# A nanobody against an archaeal CASTOR ACT domain protein

Our target is a CASTOR ACT domain-containing protein from Archaea, possibly one domain of a longer chain. The site is largely helical, with adjoining loop residues, and it mixes charged side chains with hydrophobic ones.

Here is the target: MKLDEFRKKVEIKASVSPKRYVIAKLKDCPASSEKVFALIKDGNEITVIAEENHGLETIEEEKSFRIVSFETKLPFELVGFLAHIATLLAEKDISIFAISAYSTDHILVKEDCLEKTLKILRADGVKIIKN

And here is our starting nanobody: QVQLQESGGGLVQAGGSLRLSCAASGNISDIIERGWYRQAPGKEREFVASINFYGYLKYADSVKGRFTISRDNAKNTVYLQMNSLKPEDTAVYYCAVDDINRGTVWDPYTYWGQGTQVTVSS

Predicted structure:
Amino acid sequence: MKLDEFRKKVEIKASVSPKRYVIAKLKDCPASSEKVFALIKDGNEITVIAEENHGLETIEEEKSFRIVSFETKLPFELVGFLAHIATLLAEKDISIFAISAYSTDHILVKEDCLEKTLKILRADGVKIIKN
Amino acid sequence: QVQLQESGGGLVQAGGSLRLSCAASGNISDIIERGWYRQAPGKEREFVASINFYGYLKYADSVKGRFTISRDNAKNTVYLQMNSLKPEDTAVYYCAVDDINRGTVWDPYTYWGQGTQVTVSS
């Protein structure tokens, strides 16, 4: 399914995390934690996305991220959504960390880029959910 | 900084037409949306039309089908073609820009022109 066809039928919505997050490298896989958004084990390292007050022991971390979550279910057959979003933001020199979950995508941006990111998404026709 | 200069206002009879212009200068590379607003005496400023960086257009319901927004990127100018003018369109017309580095997504317009008077006589 092409993105332009999907967007004729479905309004794409996004929301912003109220909390700040880190992206961190861990030595060991942690026990389950409510403050962990995502964990990636790729065989060479353990990466976590967690709230800034996570309480985990980290090797190194990048701080001050916010998560922009797309609140629209993205079917597996949808082509080009993440590529489109990444291109919009890259054209305005916004660095992102992208992650896809089962039902939708998320992007992490530095907090000082958040308002710029939201303006770009809104200009593209994404509905920003007011919290 | 962005400077905005409106022109093209004036007095016109009902049913007539005017074309407003808004030239932008200064640090214009970060403008993501350009819009027109109007304020009649004793009323709050209201949205009229906008065009964004990606070419998407918006119109207030009261002007749909009568007004057309367009742009000339080479001149950094936005136009508002106003046809079938009514006395209710009498107002000061302001252009405004959304700079992606200023304001918020909820209060985005941070640069405004001085305004141009449009008066539609019956």

Numbering runs sequentially along each chain, not by an antibody scheme. Every structure and binding effect here is computed, and none is measured. A script makes replacements in the best nanobody so far, which we'll call the reference. The replaced residues always belong to the nanobody, and the partners they touch to the target.

## The binding loops and the helical face

We begin with I32A in CDR1, plus R102E and T104V in CDR3. I32 rests on the target's I120 and A123, the R102 backbone hydrogen-bonds to K119, and T104 lies against E115. If these replacements go ahead, the reference is predicted to remain by far the better binder. The variant has no reliable placement on the target. Lost hydrophobic contact at position 32 may contribute, but we can't separate the changes.

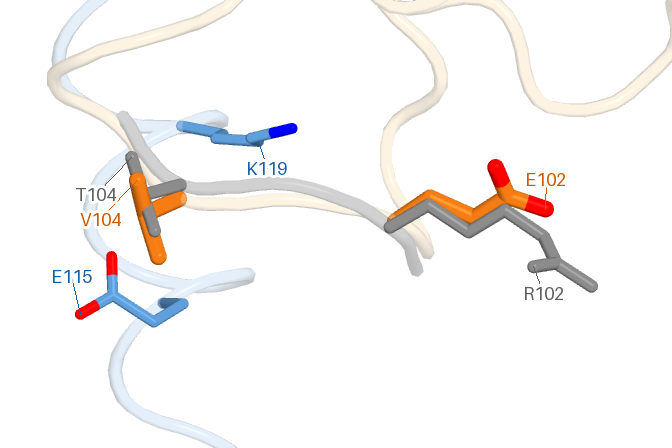
T104V and R102E near target E115 and K119, with old side chains gray, new ones orange and target residues blue. Only one of the repeated predictions is pictured each time, with dashes for its possible hydrogen bonds; only those that persist from model to model count as bonds in the text.

Next, I32P comes with Y54N in CDR2. I32 touches I120 and A123, while Y54 covers L88, A123 and D124. The computed verdict is strongly detrimental. No trustworthy bound arrangement emerges. Proline restricts the backbone and may distort CDR1, though the partner replacement could also matter.

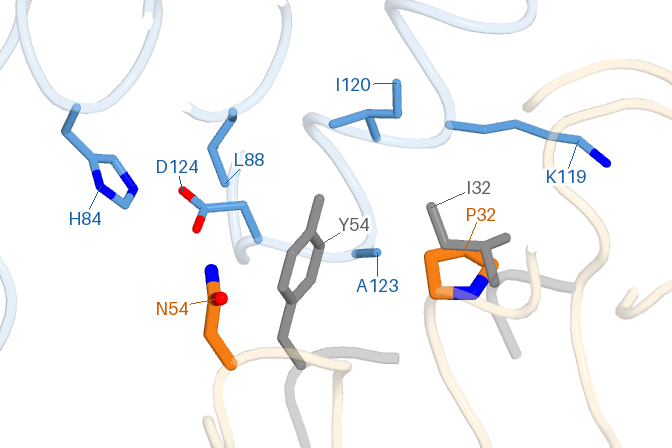
Y54N and I32P, with target L88, I120, A123 and D124.

Now take P108D and T110H in CDR3. P108 only grazes K119, and T110 has no lasting partner. Here's the takeaway: predicted binding improves, and this variant becomes our reference. Neither new residue holds the target steadily, but the interface shifts. Binder I32 trades A123 for K119, binder E33 meets A123, and binder N52 gains a hydrogen bond to D124, while some packing by Y54 and D98 goes. The benefit is probably indirect, perhaps a change in loop shape.

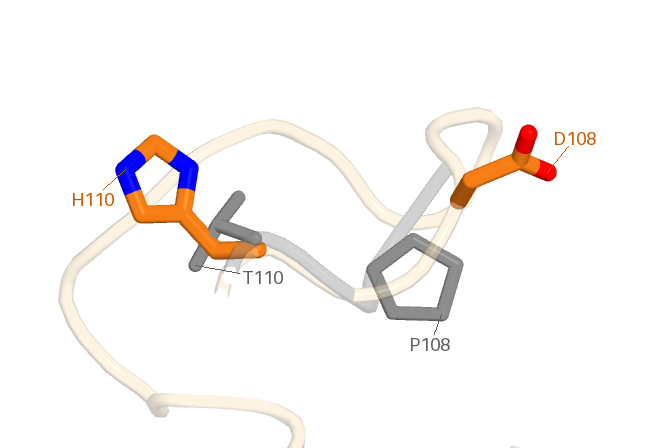
P108D and T110H, with the earlier binder overlaid on the variant's pose and no target residue near enough to draw.

Consider I28T, N52G, Y54S and L57T together. In the reference, N52 hydrogen-bonds to D124 and the A123 backbone, and Y54 lies along H84, T87, L88 and E91. I28 and L57 make no regular contact. Given these replacements, modelled binding rises, and we carry all four forward. G52 only brushes A123, but S54 now hydrogen-bonds to D124. Smaller residues may let CDR2 settle more comfortably while still satisfying that aspartate, although no single change can take the credit.

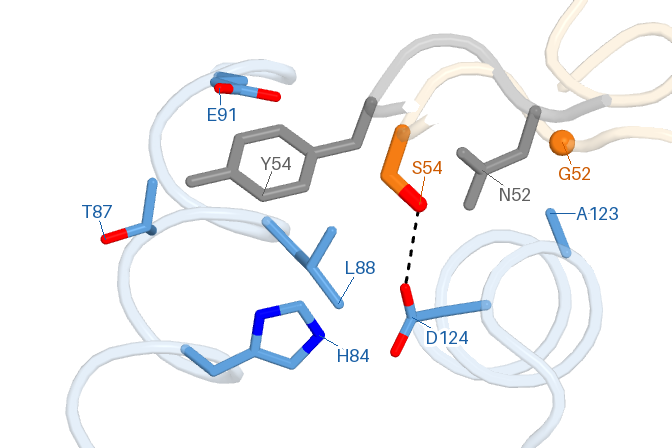
Y54S and N52G, with target H84, T87, L88, E91, A123 and D124.

What about F53L, D98Y and R102L? F53 nestles among L88, E91, K92, I120 and A123. D98 forms salt bridges with K119 and R122, and R102 bonds to K119 through its backbone. If we make these changes, the reference is expected to stay the better binder. L53 keeps only K92. Y98 touches both basic residues and hydrogen-bonds to R122, but carries no charge, while L102 preserves the backbone bond. Reduced packing and lost charge pairing are the likely costs.

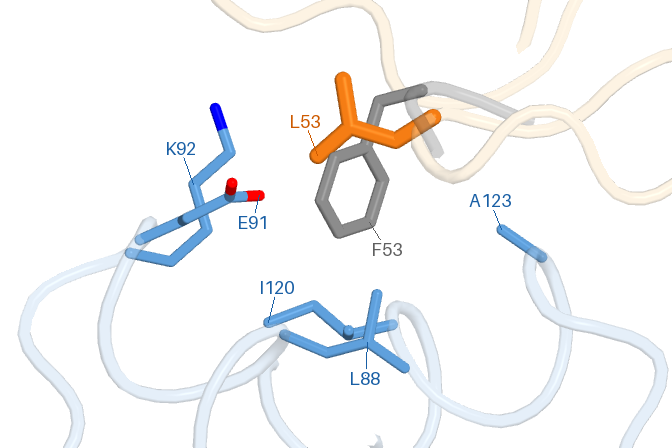
F53L among target L88, E91, K92, I120 and A123.

## CDR2 and the end of the target helix

Here we combine G52R with D107E and Y109V in CDR3. The old contacts are all faint: G52 with A123, and the other two with R122. The predicted verdict is severely detrimental. We get no dependable complex to inspect. One possibility is that arginine is too bulky for glycine's place and brings positive charge too near the target's R122.

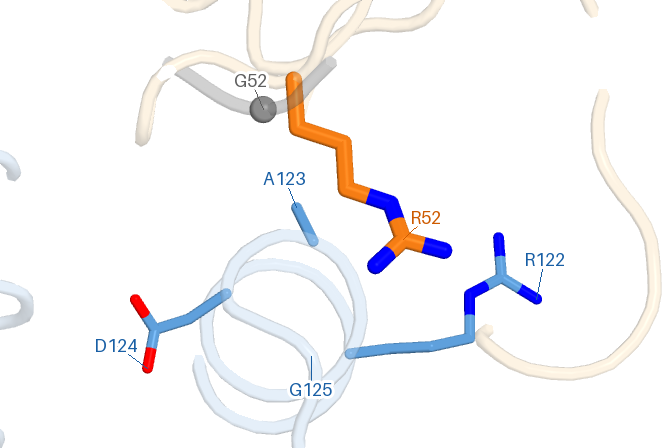
G52R beside target R122, A123, D124 and G125.

Staying in CDR2, we try S54T and Y56G. S54 hydrogen-bonds to D124, and Y56 lies over R7, D124 and G125. The takeaway is that computed binding deteriorates sharply. T54 merely skims L88 and D124, G56 holds nothing, and binder F53 loses L88. Giving up both the hydrogen bond and the aromatic surface probably loosens this loop.

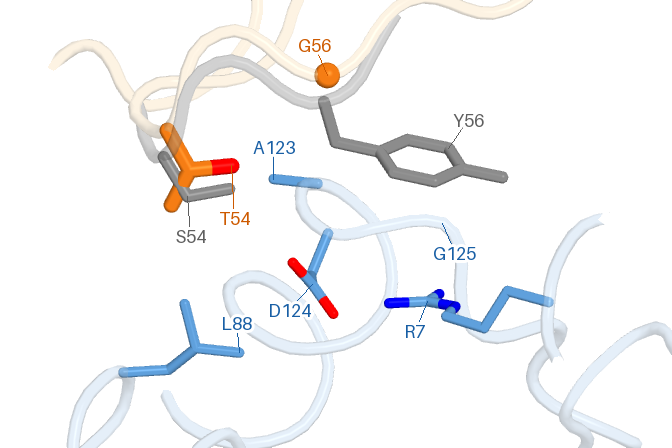
Y56G and S54T, with target R7, L88, D124 and G125.

## CDR3 and its neighbours along the helix and loop

Our next variant carries K58G, I100Y, G103V and Y109S. K58 hydrogen-bonds to the R122 backbone, and I100 sits against K92, K116 and I120. G103 and Y109 lightly touch K119 and R122, respectively. With these changes, predicted binding drops steeply. The model can't place the nanobody with confidence. Losing the lysine's bond, or crowding the isoleucine's niche with tyrosine, could be responsible.

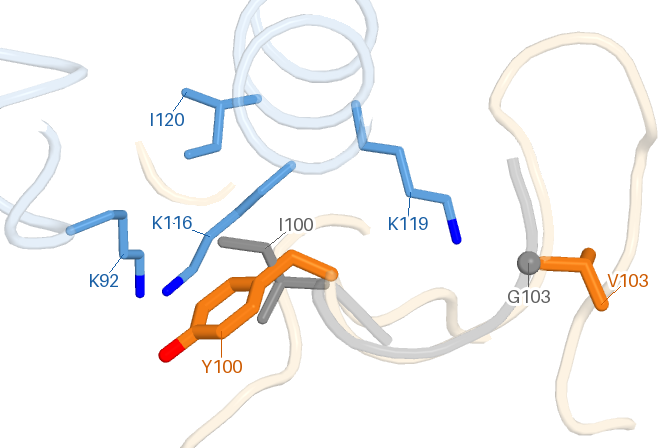
I100Y and G103V near target K92, K116, K119 and I120.

Now we try I32L, F53K, I100W and V105L. I32 touches K119, while F53 and I100 share the patch around K92 and I120. V105 fits against L118, K119, R122 and I128, with backbone hydrogen bonds to E115 and R122. If these go ahead, the reference is predicted to bind far better. No convincing pose appears. Larger CDR3 side chains may not fit, and K53 would bring positive charge toward the target's K92.

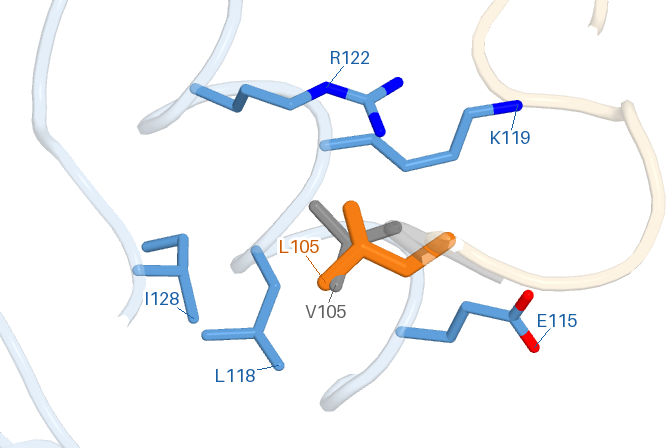
V105L among target E115, L118, K119, R122 and I128.

Then come E33D, I100V and G103T. E33 forms a salt bridge with R122 and touches A123, I100 contacts K92, K116 and I120, and G103 grazes K119. The modelled verdict is detrimental. D33 loses the bridge, V100 loses K92, and T103 has no stable partner. Binder D98 also lets go of R122. Positions 33 and 100 keep their chemistry but each lose a carbon, so reach may be the problem.

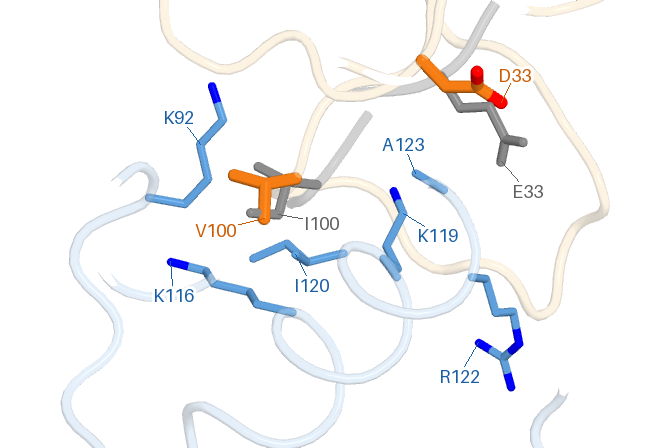
I100V and E33D, with target K92, K116, I120, R122 and A123.

Let's pair T57L with W106F. T57 has no persistent contact, and W106 rests on the target loop at I128, I129 and K130. Our takeaway: predicted binding holds about steady, and we keep the reference. L57 stays unengaged, and F106 retains I128 and K130. A smaller aromatic ring seems sufficient here.

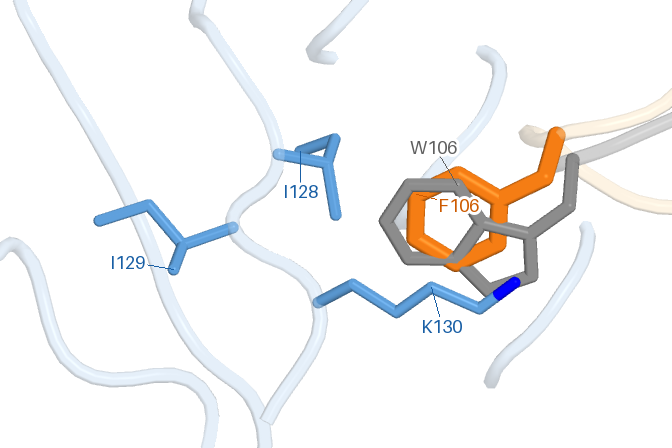
W106F against target I128, I129 and K130.

Next are E33W, I100E and W106I. E33 pairs with R122, I100 lies against K92, K116 and I120, and W106 covers I128 through K130. Given this set, expected binding drops a long way. Neither W33 nor I106 keeps a steady contact, and binder K58 and D98 lose their bonds to R122. E100 does form salt bridges with K92 and K116, but these apparently can't repay the losses.

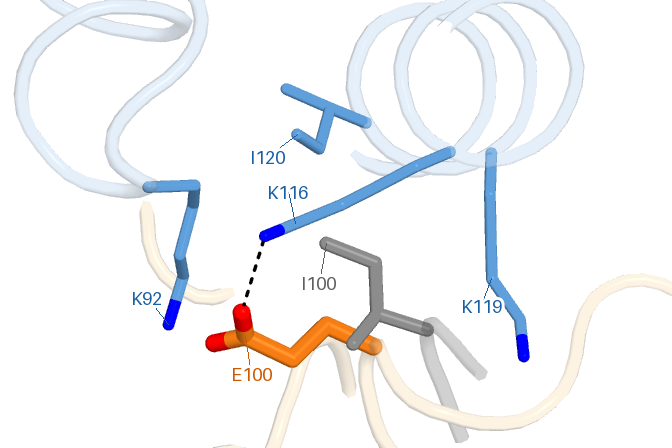
I100E near target K92, K116, K119 and I120.

We return to T57L and W106F, now with Y109D. T57 is unengaged, W106 lies on the target loop, and Y109 just brushes R122. If these replacements go ahead, the reference is predicted to be outperformed, so we adopt all three. F106 again touches I128 and K130, and neither L57 nor D109 has a steady partner. However, binder D108 gains a salt bridge with R122. Since the other two replacements were neutral together, Y109D appears to make the difference, perhaps by letting its neighbour approach the arginine.

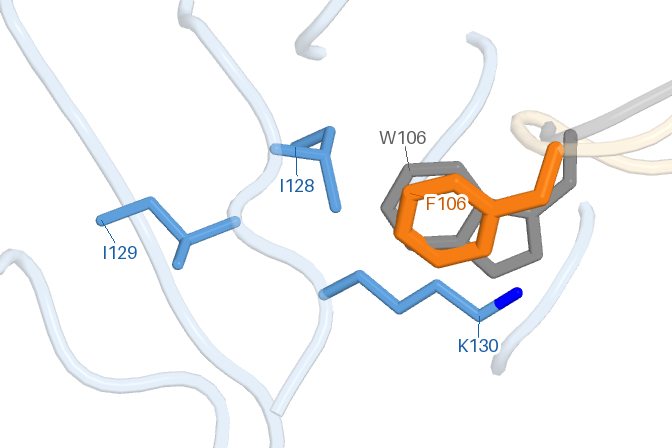
W106F in this variant, with target I128, I129 and K130.

## Around the target's K119

Consider I32V, N101Q, R102Y and G103L. I32 leans on K119, and the R102 backbone bonds to it. N101 skims K116 and K119, and G103 skims E115 and K119. The computed verdict is detrimental. V32 shifts to A123, Q101 grazes K116, Y102 keeps the backbone bond, and L103 meets K116. Elsewhere, binder F53 loses A123, D98 loses R122, and T104 loses E115, which suggests that the loops sit less well.

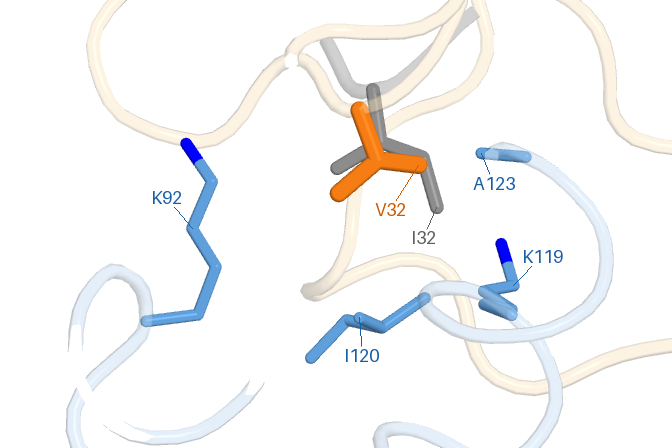
I32V near target K92, K119, I120 and A123.

Now take D98E and G103N. D98 bridges to both K119 and R122, while G103 has only glancing contact with E115 and K119. Here the takeaway is that modelled binding deteriorates. Both new residues hardly reach K119, the salt bridges are gone, and binder D99 loses its backbone bond to that lysine. Glutamate keeps the charge, so geometry is the likely issue, whether from its extra length or from losing a flexible glycine.

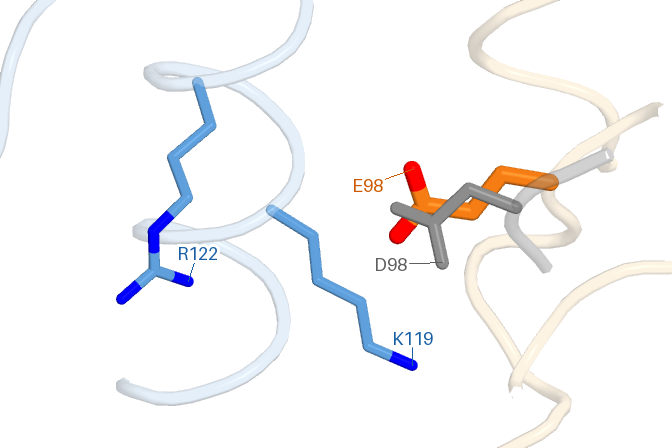
D98E beside target K119 and R122.

## Around the target's R122 and D124

We turn to S54G, K58S and G103A. S54 hydrogen-bonds to D124, K58 does so to the R122 backbone, and G103 grazes E115 and K119. With these replacements, predicted binding drops heavily. The new alanine gains a backbone bond to K119, but both of those CDR2 hydrogen bonds disappear, and binder V105 loses I128. The missing polar contacts plausibly account for much of the decline.

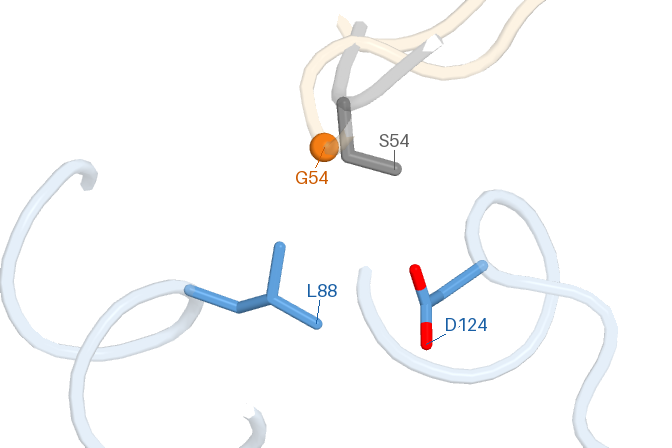
S54G near target L88 and D124.

What about Y56L, K58L, I100E and G103S? Y56 covers R7, D124 and G125, and K58 holds the R122 backbone. I100 meets K92, K116 and I120, while G103 brushes E115 and K119. If we accept these, the reference is expected to be much the better binder. The variant's position is too uncertain to read contacts from. Disturbing CDR2 and CDR3 together may remove too much support.

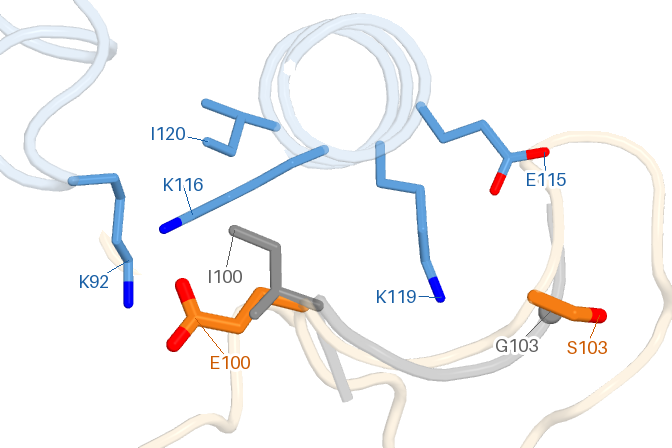
I100E and G103S, with target K92, E115, K116, K119 and I120.

Take G52R, Y56H and D108H. G52 lightly touches A123, Y56 lies over R7, D124 and G125, and D108 pairs with R122. The predicted verdict is strongly detrimental. There is no reliable pose, as with the earlier variant containing G52R. That fits crowding by arginine, though a smaller ring at 56 and the lost negative charge at 108 could also explain it.

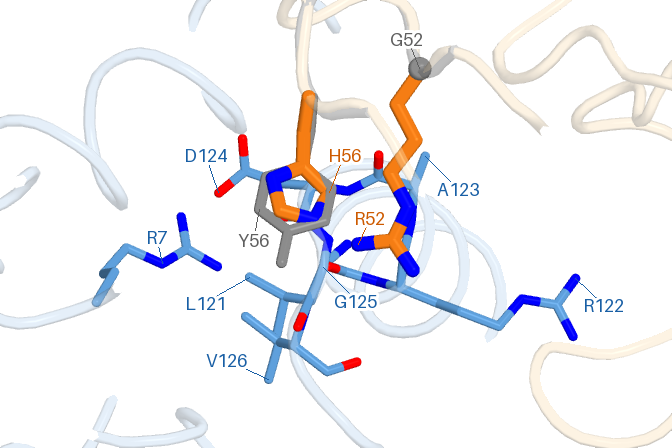
Y56H and G52R, with the variant overlaid on the earlier design's pose, near target R7, R122, A123, D124 and G125.

## The whole interface

Our best design carries I28T, N52G, Y54S, W106F, P108D, Y109D and T110H, with position 57 back at its original leucine. It is predicted to bind far better than the start, and its interface is modelled with confidence.

Here is its sequence: QVQLQESGGGLVQAGGSLRLSCAASGNTSDIIERGWYRQAPGKEREFVASIGFSGYLKYADSVKGRFTISRDNAKNTVYLQMNSLKPEDTAVYYCAVDDINRGTVFDDDHYWGQGTQVTVSS

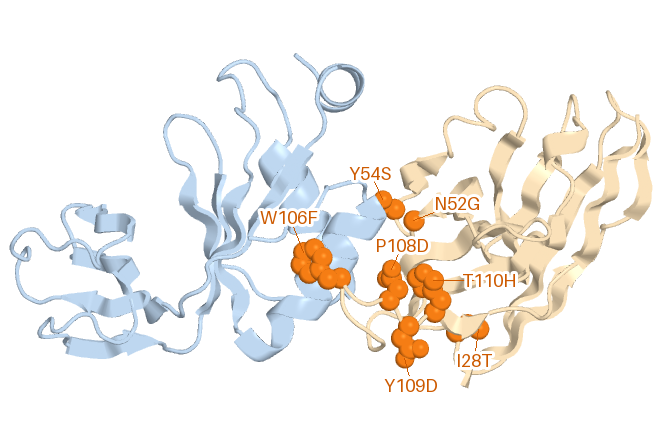
The whole final complex, with the target pale blue, the binder pale orange and side chains that differ from the start as orange spheres.

So what does this target want? The predictions favor well-placed acids facing its basic helix: binder D98 pairs with K119 and R122, and binder D108 with R122, apparently helped by aspartate at 109. They also favor a CDR3 shape that offers backbone hydrogen bonds from positions 99, 102 and 105.

Around those bonds, they favor fitted hydrophobic side chains. The nanobody's F53 and I100 cover the target's K92 and I120, its I32 leans on K119, its V105 sits by L118 and I128, and an aromatic ring at 106 lies on the target loop. In CDR2, the preferred combination is glycine at 52, serine at 54 bonding to D124, tyrosine at 56, and lysine at 58 reaching the R122 backbone.

The predictions argue against arginine at binder position 52, stripping the CDR2 contacts, resizing the acids at 33 and 98, and replacing I100 or G103. Those changes always come in company, so treat each warning as an inference from combinations.